# Minibinder design against a bacterial DNA-binding protein

Target, a bacterial DNA-binding protein or one domain of it: MFTASDIIHSHTRANLLEDGDLVDVSALAREAGFKMPVAVTRAVWADCVAWSQDDTKRKHVPQDEQGRLWDVLFMARNFAARGGDANRVPFALHRVPREGRGHQARIVTLHMHIGPGDDAEPVITIMQPTED

Starting binder, 73 residues: MDDEFEFLFDALARILRRYPHLVPSFRLTFLNFMFSIFSARRDDDFDDDFYIRHLKIFIRFFRRKIKEKLEKR

The target site includes a helical stretch from Gln66 to Arg82, a loop from His60 to Asp64, a strand carrying His94, and Glu31 on another helix. All structures and outcomes here are computed predictions, and none comes from an assay.

Each variant is compared with the parent, the best design up to that point. The first parent is the starting binder, which cannot be placed reliably on the target.

## The binder's second and third helices

The first variant changes asparagine 32 to arginine in helix 2, with phenylalanine 58 to leucine and lysine 65 to arginine in helix 3. The predicted effect is negative. Neither design docks convincingly, so contacts offer no explanation.

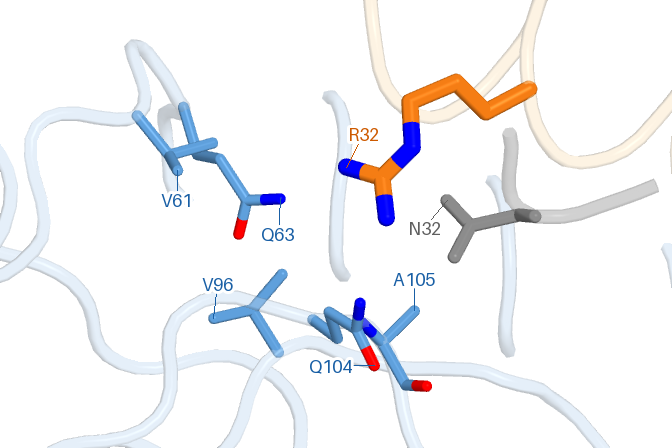
Asparagine 32 to arginine near target Val61, Gln63 and Val96, with the parent laid onto the new pose (old side chain gray, new orange, target residues blue). The close-ups each come from a single predicted structure, whose polar contacts are dashed; the text goes by what most predictions agree on, which may be fewer bonds.

Phenylalanine 46 to leucine, in the loop between these helices, comes with histidine 54 to tyrosine and arginine 64 to glutamine in helix 3. The predicted effect is neutral, and the placement stays uncertain.

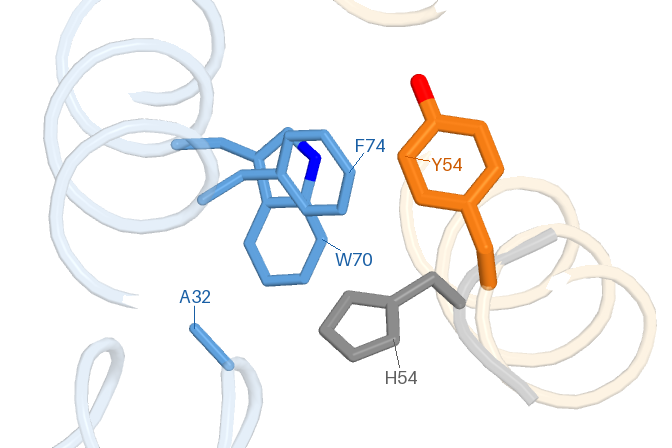
Histidine 54 to tyrosine, with target Ala32, Trp70 and Phe74.

Changing histidine 21 to leucine, leucine 28 to glutamine and asparagine 32 to tyrosine, all in helix 2, has a negative predicted effect. Again there are no dependable contacts to interpret.

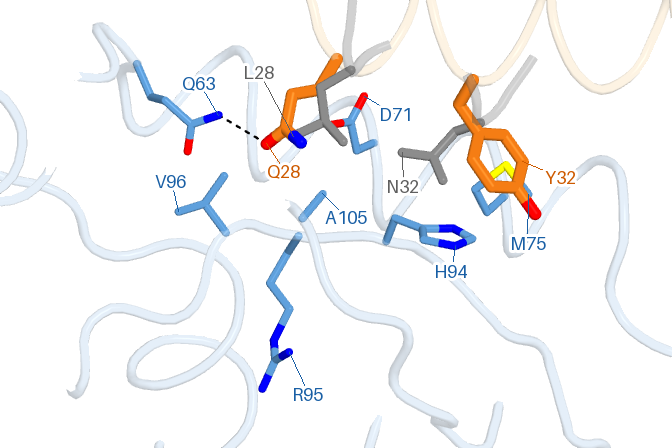
Asparagine 32 to tyrosine and leucine 28 to glutamine, with target Asp71, Met75 and His94.

For leucine 31 to proline, phenylalanine 46 to leucine and arginine 64 to asparagine, the prediction is negative. The binder remains unplaced. Proline lacks a backbone hydrogen-bond donor and may disturb helix 2.

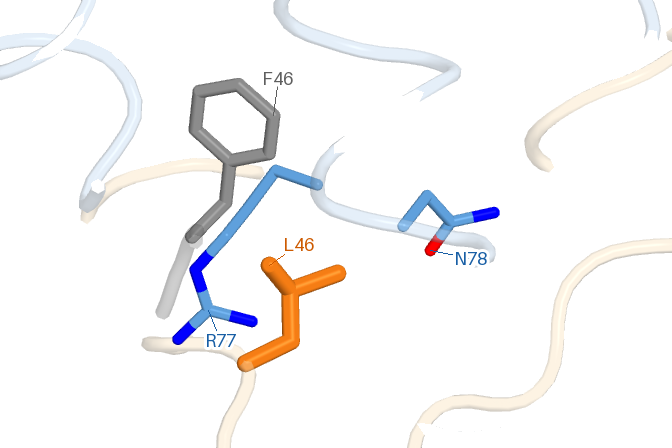
Phenylalanine 46 to leucine beside target Arg77 and Asn78, with the parent laid onto the new pose.

Phenylalanine 38 to glutamate in helix 2, with phenylalanine 58 to glutamine in helix 3, has a strongly positive predicted effect. The binder now takes a defined position. Its Gln58 hydrogen-bonds to target Asp71, a carboxylate that suits an amide better than an oily ring, while its Glu38 makes no lasting contact. Removing surplus hydrophobic surface may favor a single orientation, though neither mutation is tested alone. This variant becomes the parent.

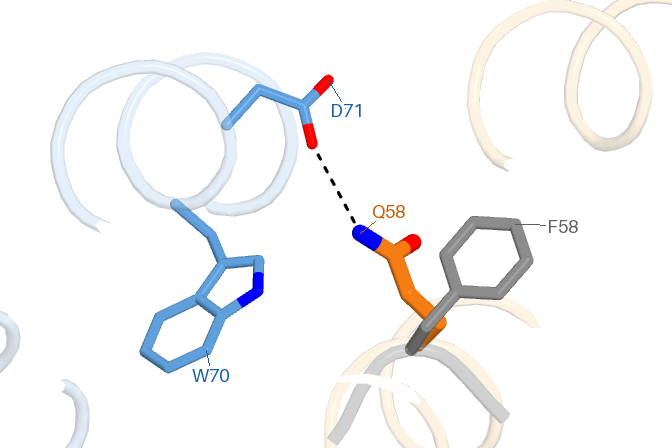
Phenylalanine 58 to glutamine beside target Trp70 and Asp71, with the parent laid onto the new pose.

## Polar contacts and the connecting loop

With histidine 21 to asparagine and arginine 60 to tyrosine, the predicted effect is strongly negative. The defined placement is lost. The parent's His21 only grazes target Pro62, but its Arg60 forms a salt bridge with target Glu31. Uncharged tyrosine cannot replace that bridge, making it the likelier cause.

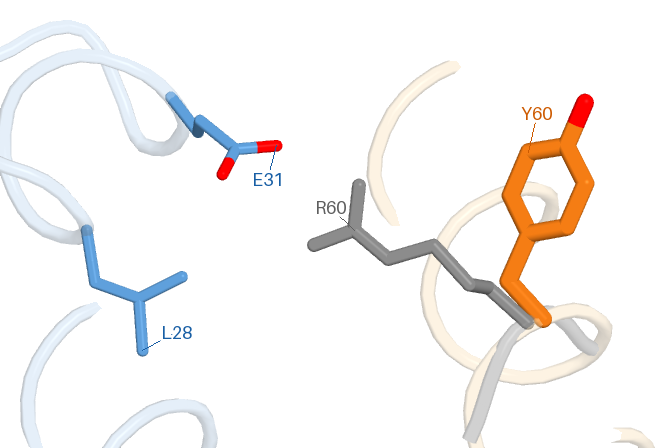
Arginine 60 to tyrosine near target Leu28 and Glu31, with the variant laid onto the parent's pose.

Asparagine 32 to serine, glutamine 58 to tryptophan and arginine 64 to lysine are together strongly negative in the prediction. Docking becomes unreliable. In the parent, Asn32 hydrogen-bonds to the backbone and side chain of target His94, Gln58 bonds to target Asp71, and Arg64 pairs with target Asp64. Serine may be too short and tryptophan too bulky, whereas lysine at least keeps the charge.

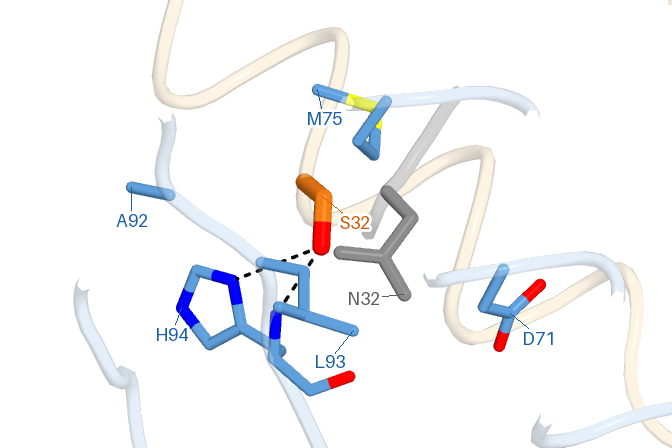
Asparagine 32 to serine, with target Asp71, Met75 and His94.

Arginine 41 to tyrosine, in the loop, and glutamine 58 to glutamate give a negative predicted effect. Binder position 41 loses its hydrogen bonds to the backbone of target Ala81 and Arg82. Binder Glu58 leaves target Asp71 for a hydrogen bond to Trp70 and contact with Phe74, and the binder settles differently. Repulsion between the carboxylates could account for the move.

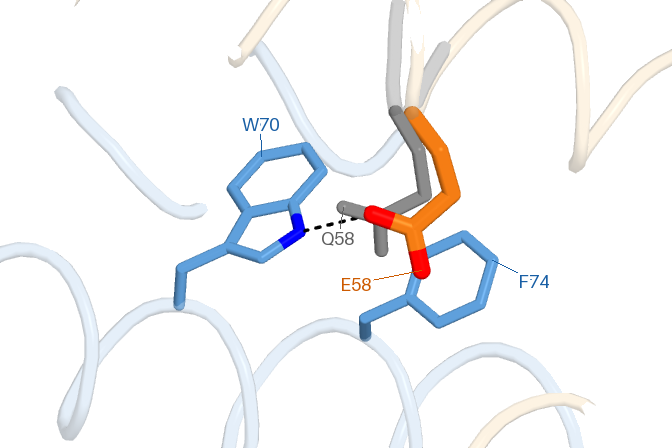
Glutamine 58 to glutamate beside target Trp70 and Phe74, with the parent laid onto the new pose.

The predicted effect of serine 39 to valine, late in helix 2, with arginine 41 to valine is neutral. Binder Val39 keeps serine's contact with target Phe79 and its backbone hydrogen bond to target Arg82. The hydrogen bonds from binder positions 41 and 58 disappear, suggesting that neither is essential. The parent stays.

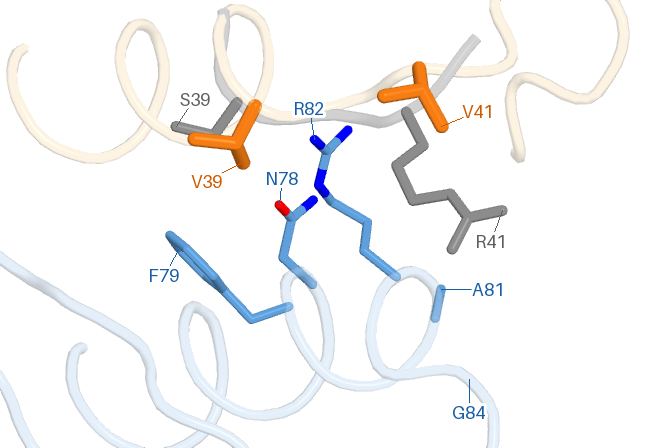
Serine 39 to valine and arginine 41 to valine, with target Asn78, Phe79, Ala81 and Arg82.

## The face around target Asp71 and Phe74

Combining asparagine 32 to phenylalanine, serine 36 to arginine and phenylalanine 50 to methionine has a large negative predicted effect. No clear placement survives. Phenylalanine cannot make binder Asn32's hydrogen bonds, and arginine probably crowds the space where binder Ser36 meets target Phe74 and Met75. Binder position 50 also gives up the ring that lay against target Phe74, Arg77 and Asn78. Any of these could contribute.

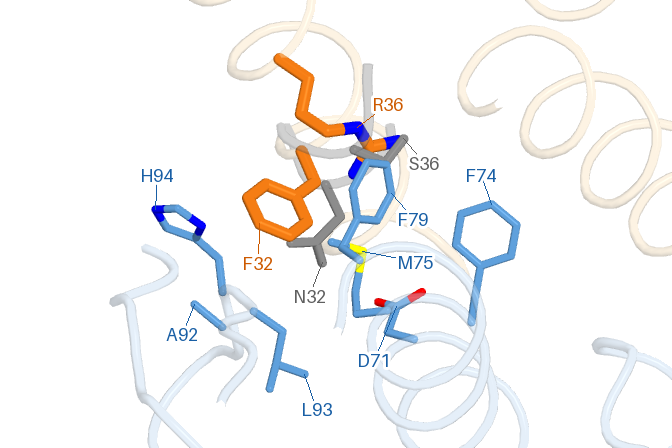
Asparagine 32 to phenylalanine and serine 36 to arginine, with target Asp71, Phe74, Met75 and His94.

Threonine 29 to histidine, histidine 54 to asparagine and phenylalanine 61 to histidine have a large positive predicted effect. Where threonine made no stable contact, binder His29 rests against target Gly67 and hydrogen-bonds to target Asp71. Binder Asn32 also gains a bond to Asp71. Meanwhile, binder Asn54 keeps target Phe74 but lets go of Trp70, and binder His61 only skims the surface, losing phenylalanine's packing with target Gln66, Gly67 and Trp70. Better polar pairing around Asp71 is a plausible reason, but the mutations share the credit. This variant is the new parent.

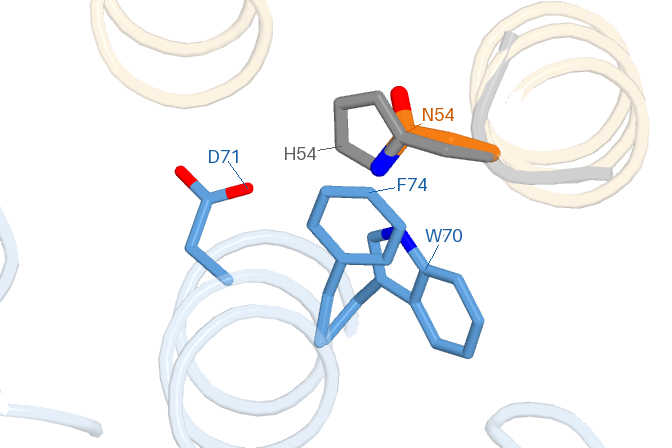
Histidine 54 to asparagine, with target Trp70, Asp71 and Phe74.

## The target's Pro62 loop and neighboring helix

For serine 25 to methionine in helix 2, aspartate 45 to leucine in the loop and tyrosine 51 to phenylalanine in helix 3, the predicted effect is negative. Binder Ser25 hydrogen-bonds to the backbone of target Pro62, whereas methionine lies along target Gln63, Gly67 and Arg68. Binder Leu45 gains target Arg82, and Phe51 loses tyrosine's faint contacts. The binder moves, separating its Phe35 from target Phe79 and its Ser36 from target Phe74, which may outweigh the gains.

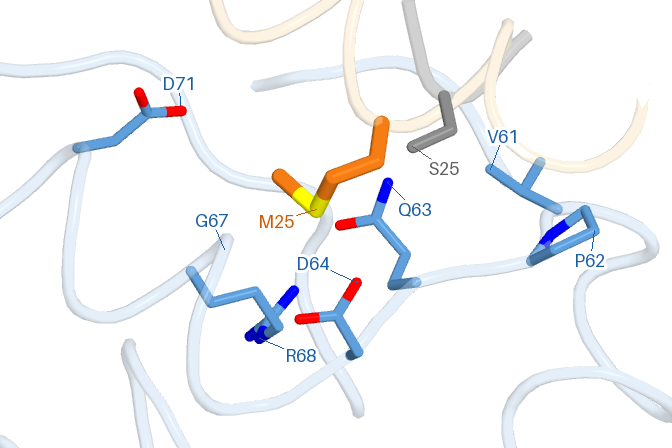
Serine 25 to methionine, with target Pro62, Gln63, Gly67 and Arg68.

When serine 25 to methionine accompanies aspartate 43 to glutamate and arginine 53 to glutamate, the prediction is strongly negative. The binder moves again, with the same losses at target Phe74 and Phe79, and its loop residue Glu43 just reaches target Arg82. Binder Arg53 lay lightly against target Glu31 and Trp70, so reversing its charge near that acid may add a penalty.

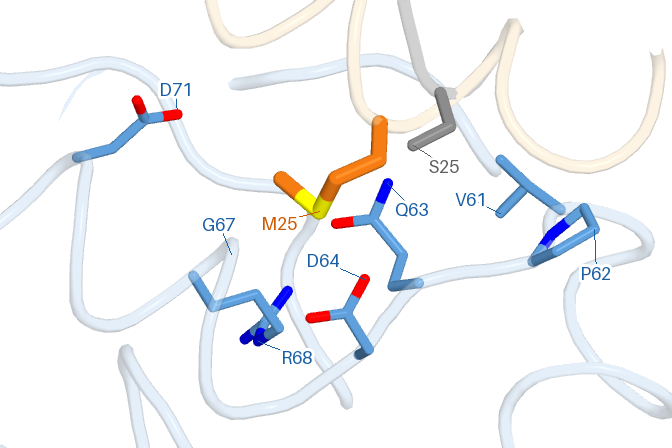
Serine 25 to methionine, with target Val61 through Asp64, Gly67 and Arg68.

A strongly negative predicted effect follows serine 25 to methionine, leucine 28 to tyrosine and aspartate 43 to glutamate. Binder position 28 leaves target His94 for Val61, Val96, Ala105 and the His103 backbone, while binder Met25 hardly meets the target. In the altered placement, binder Asn32 loses a hydrogen bond to His94, and binder Phe35 parts from target Phe79. A new salt bridge from binder Glu43 to target Arg82 apparently cannot compensate.

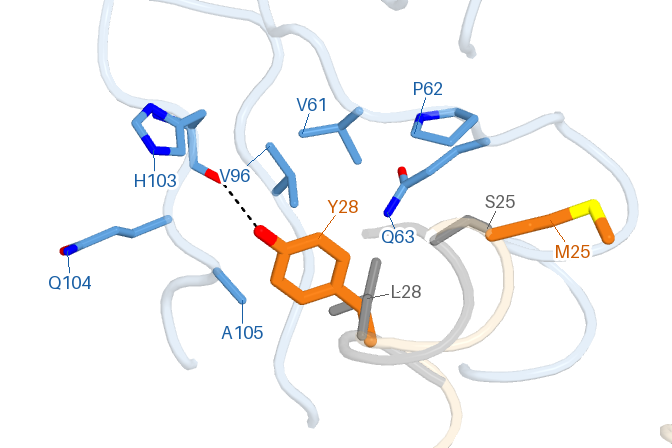
Leucine 28 to tyrosine and serine 25 to methionine, with target Val61, Pro62, Val96 and Ala105.

Serine 25 to methionine, serine 36 to alanine and serine 39 to valine are predicted to be neutral, and the parent stays. Here binder Met25 fits against target Pro62, Gln63 and Asp64 with the overall placement preserved, so methionine itself appears tolerable. Binder Ala36 retains serine's packing with target Phe74, Met75 and Asn78. Binder Val39 keeps target Phe79 but loses hydrogen bonds to Asn78 and Arg82.

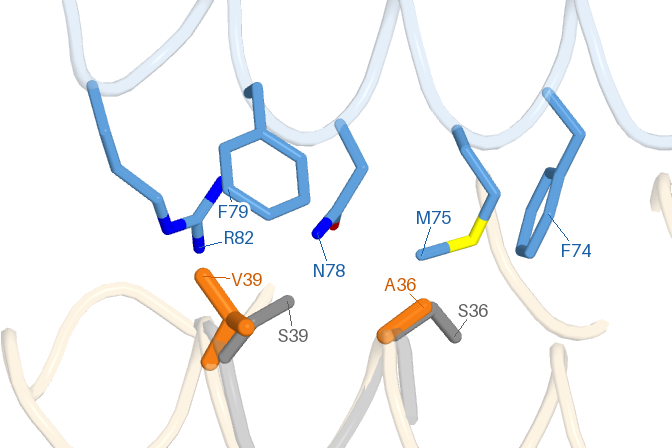
Serine 36 to alanine and serine 39 to valine, with target Phe74, Met75, Asn78 and Phe79.

Histidine 29 to tyrosine, aspartate 45 to tyrosine and asparagine 54 to tryptophan produce a large negative predicted effect. Binder Tyr29 still touches target Gly67 and Asp71 but lacks histidine's hydrogen bond. Binder Tyr45 gains target Ala81 and Arg82, and binder Trp54 adds target Trp70, while binder Phe46 loses target Arg77. The added aromatic contact may be a poor trade for the bond to Asp71, although this variant does not isolate it.

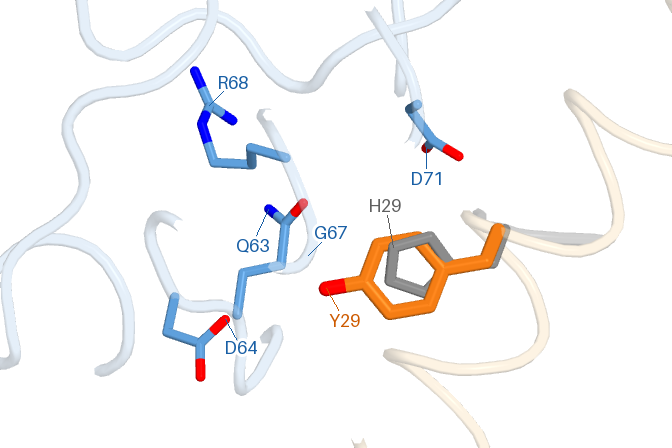
Histidine 29 to tyrosine, with target Asp64, Gly67, Arg68 and Asp71.

## The interface as a whole

The best design carries phenylalanine 38 to glutamate, phenylalanine 58 to glutamine, threonine 29 to histidine, histidine 54 to asparagine and phenylalanine 61 to histidine. It is predicted to be far better than the start, with a confidently modelled interface.

Final binder: MDDEFEFLFDALARILRRYPHLVPSFRLHFLNFMFSIESARRDDDFDDDFYIRNLKIQIRHFRRKIKEKLEKR

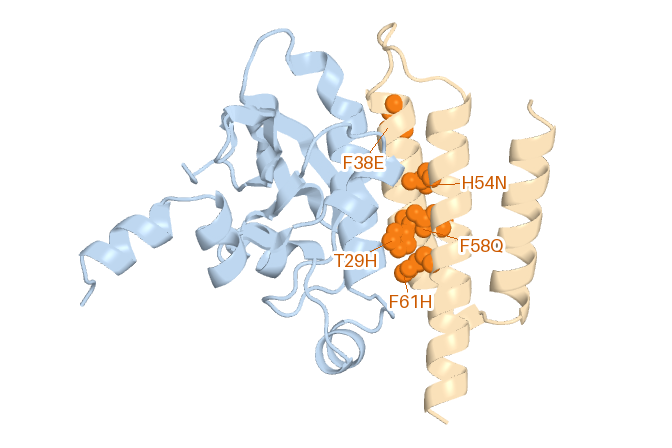
The final complex, with the target pale blue, the binder pale orange and side chains that differ from the start as orange spheres.

The predictions favor a hydrophobic center flanked by matched polar groups. Binder Phe35 sits among target Met75, Phe79, Ala92, Leu93, His94 and Ile107, with binder Leu28 and Leu31 against His94. Binder Phe46 and Phe50 cover target Arg77 and Asn78, and binder Ile57 meets target Trp70. Binder position 36 suits a small residue, serine or alanine, while 39 accepts serine or valine.

Hydrogen-bonding side chains are favored at binder His29 and Asn32, which both engage target Asp71, with Asn32 also bridging to His94. Positive charges suit binder position 60, opposite target Glu31, and positions 64 and 65, opposite target Asp64.

Since all mutations come in groups, the cautions are inferences. The predictions favor keeping Asn32 and Arg60, leaving binder positions 38 and 58 polar, and avoiding acids at 53 and 58. They also disfavor larger side chains that gain peripheral contacts while drawing helix 2 away from target Phe79 and His94.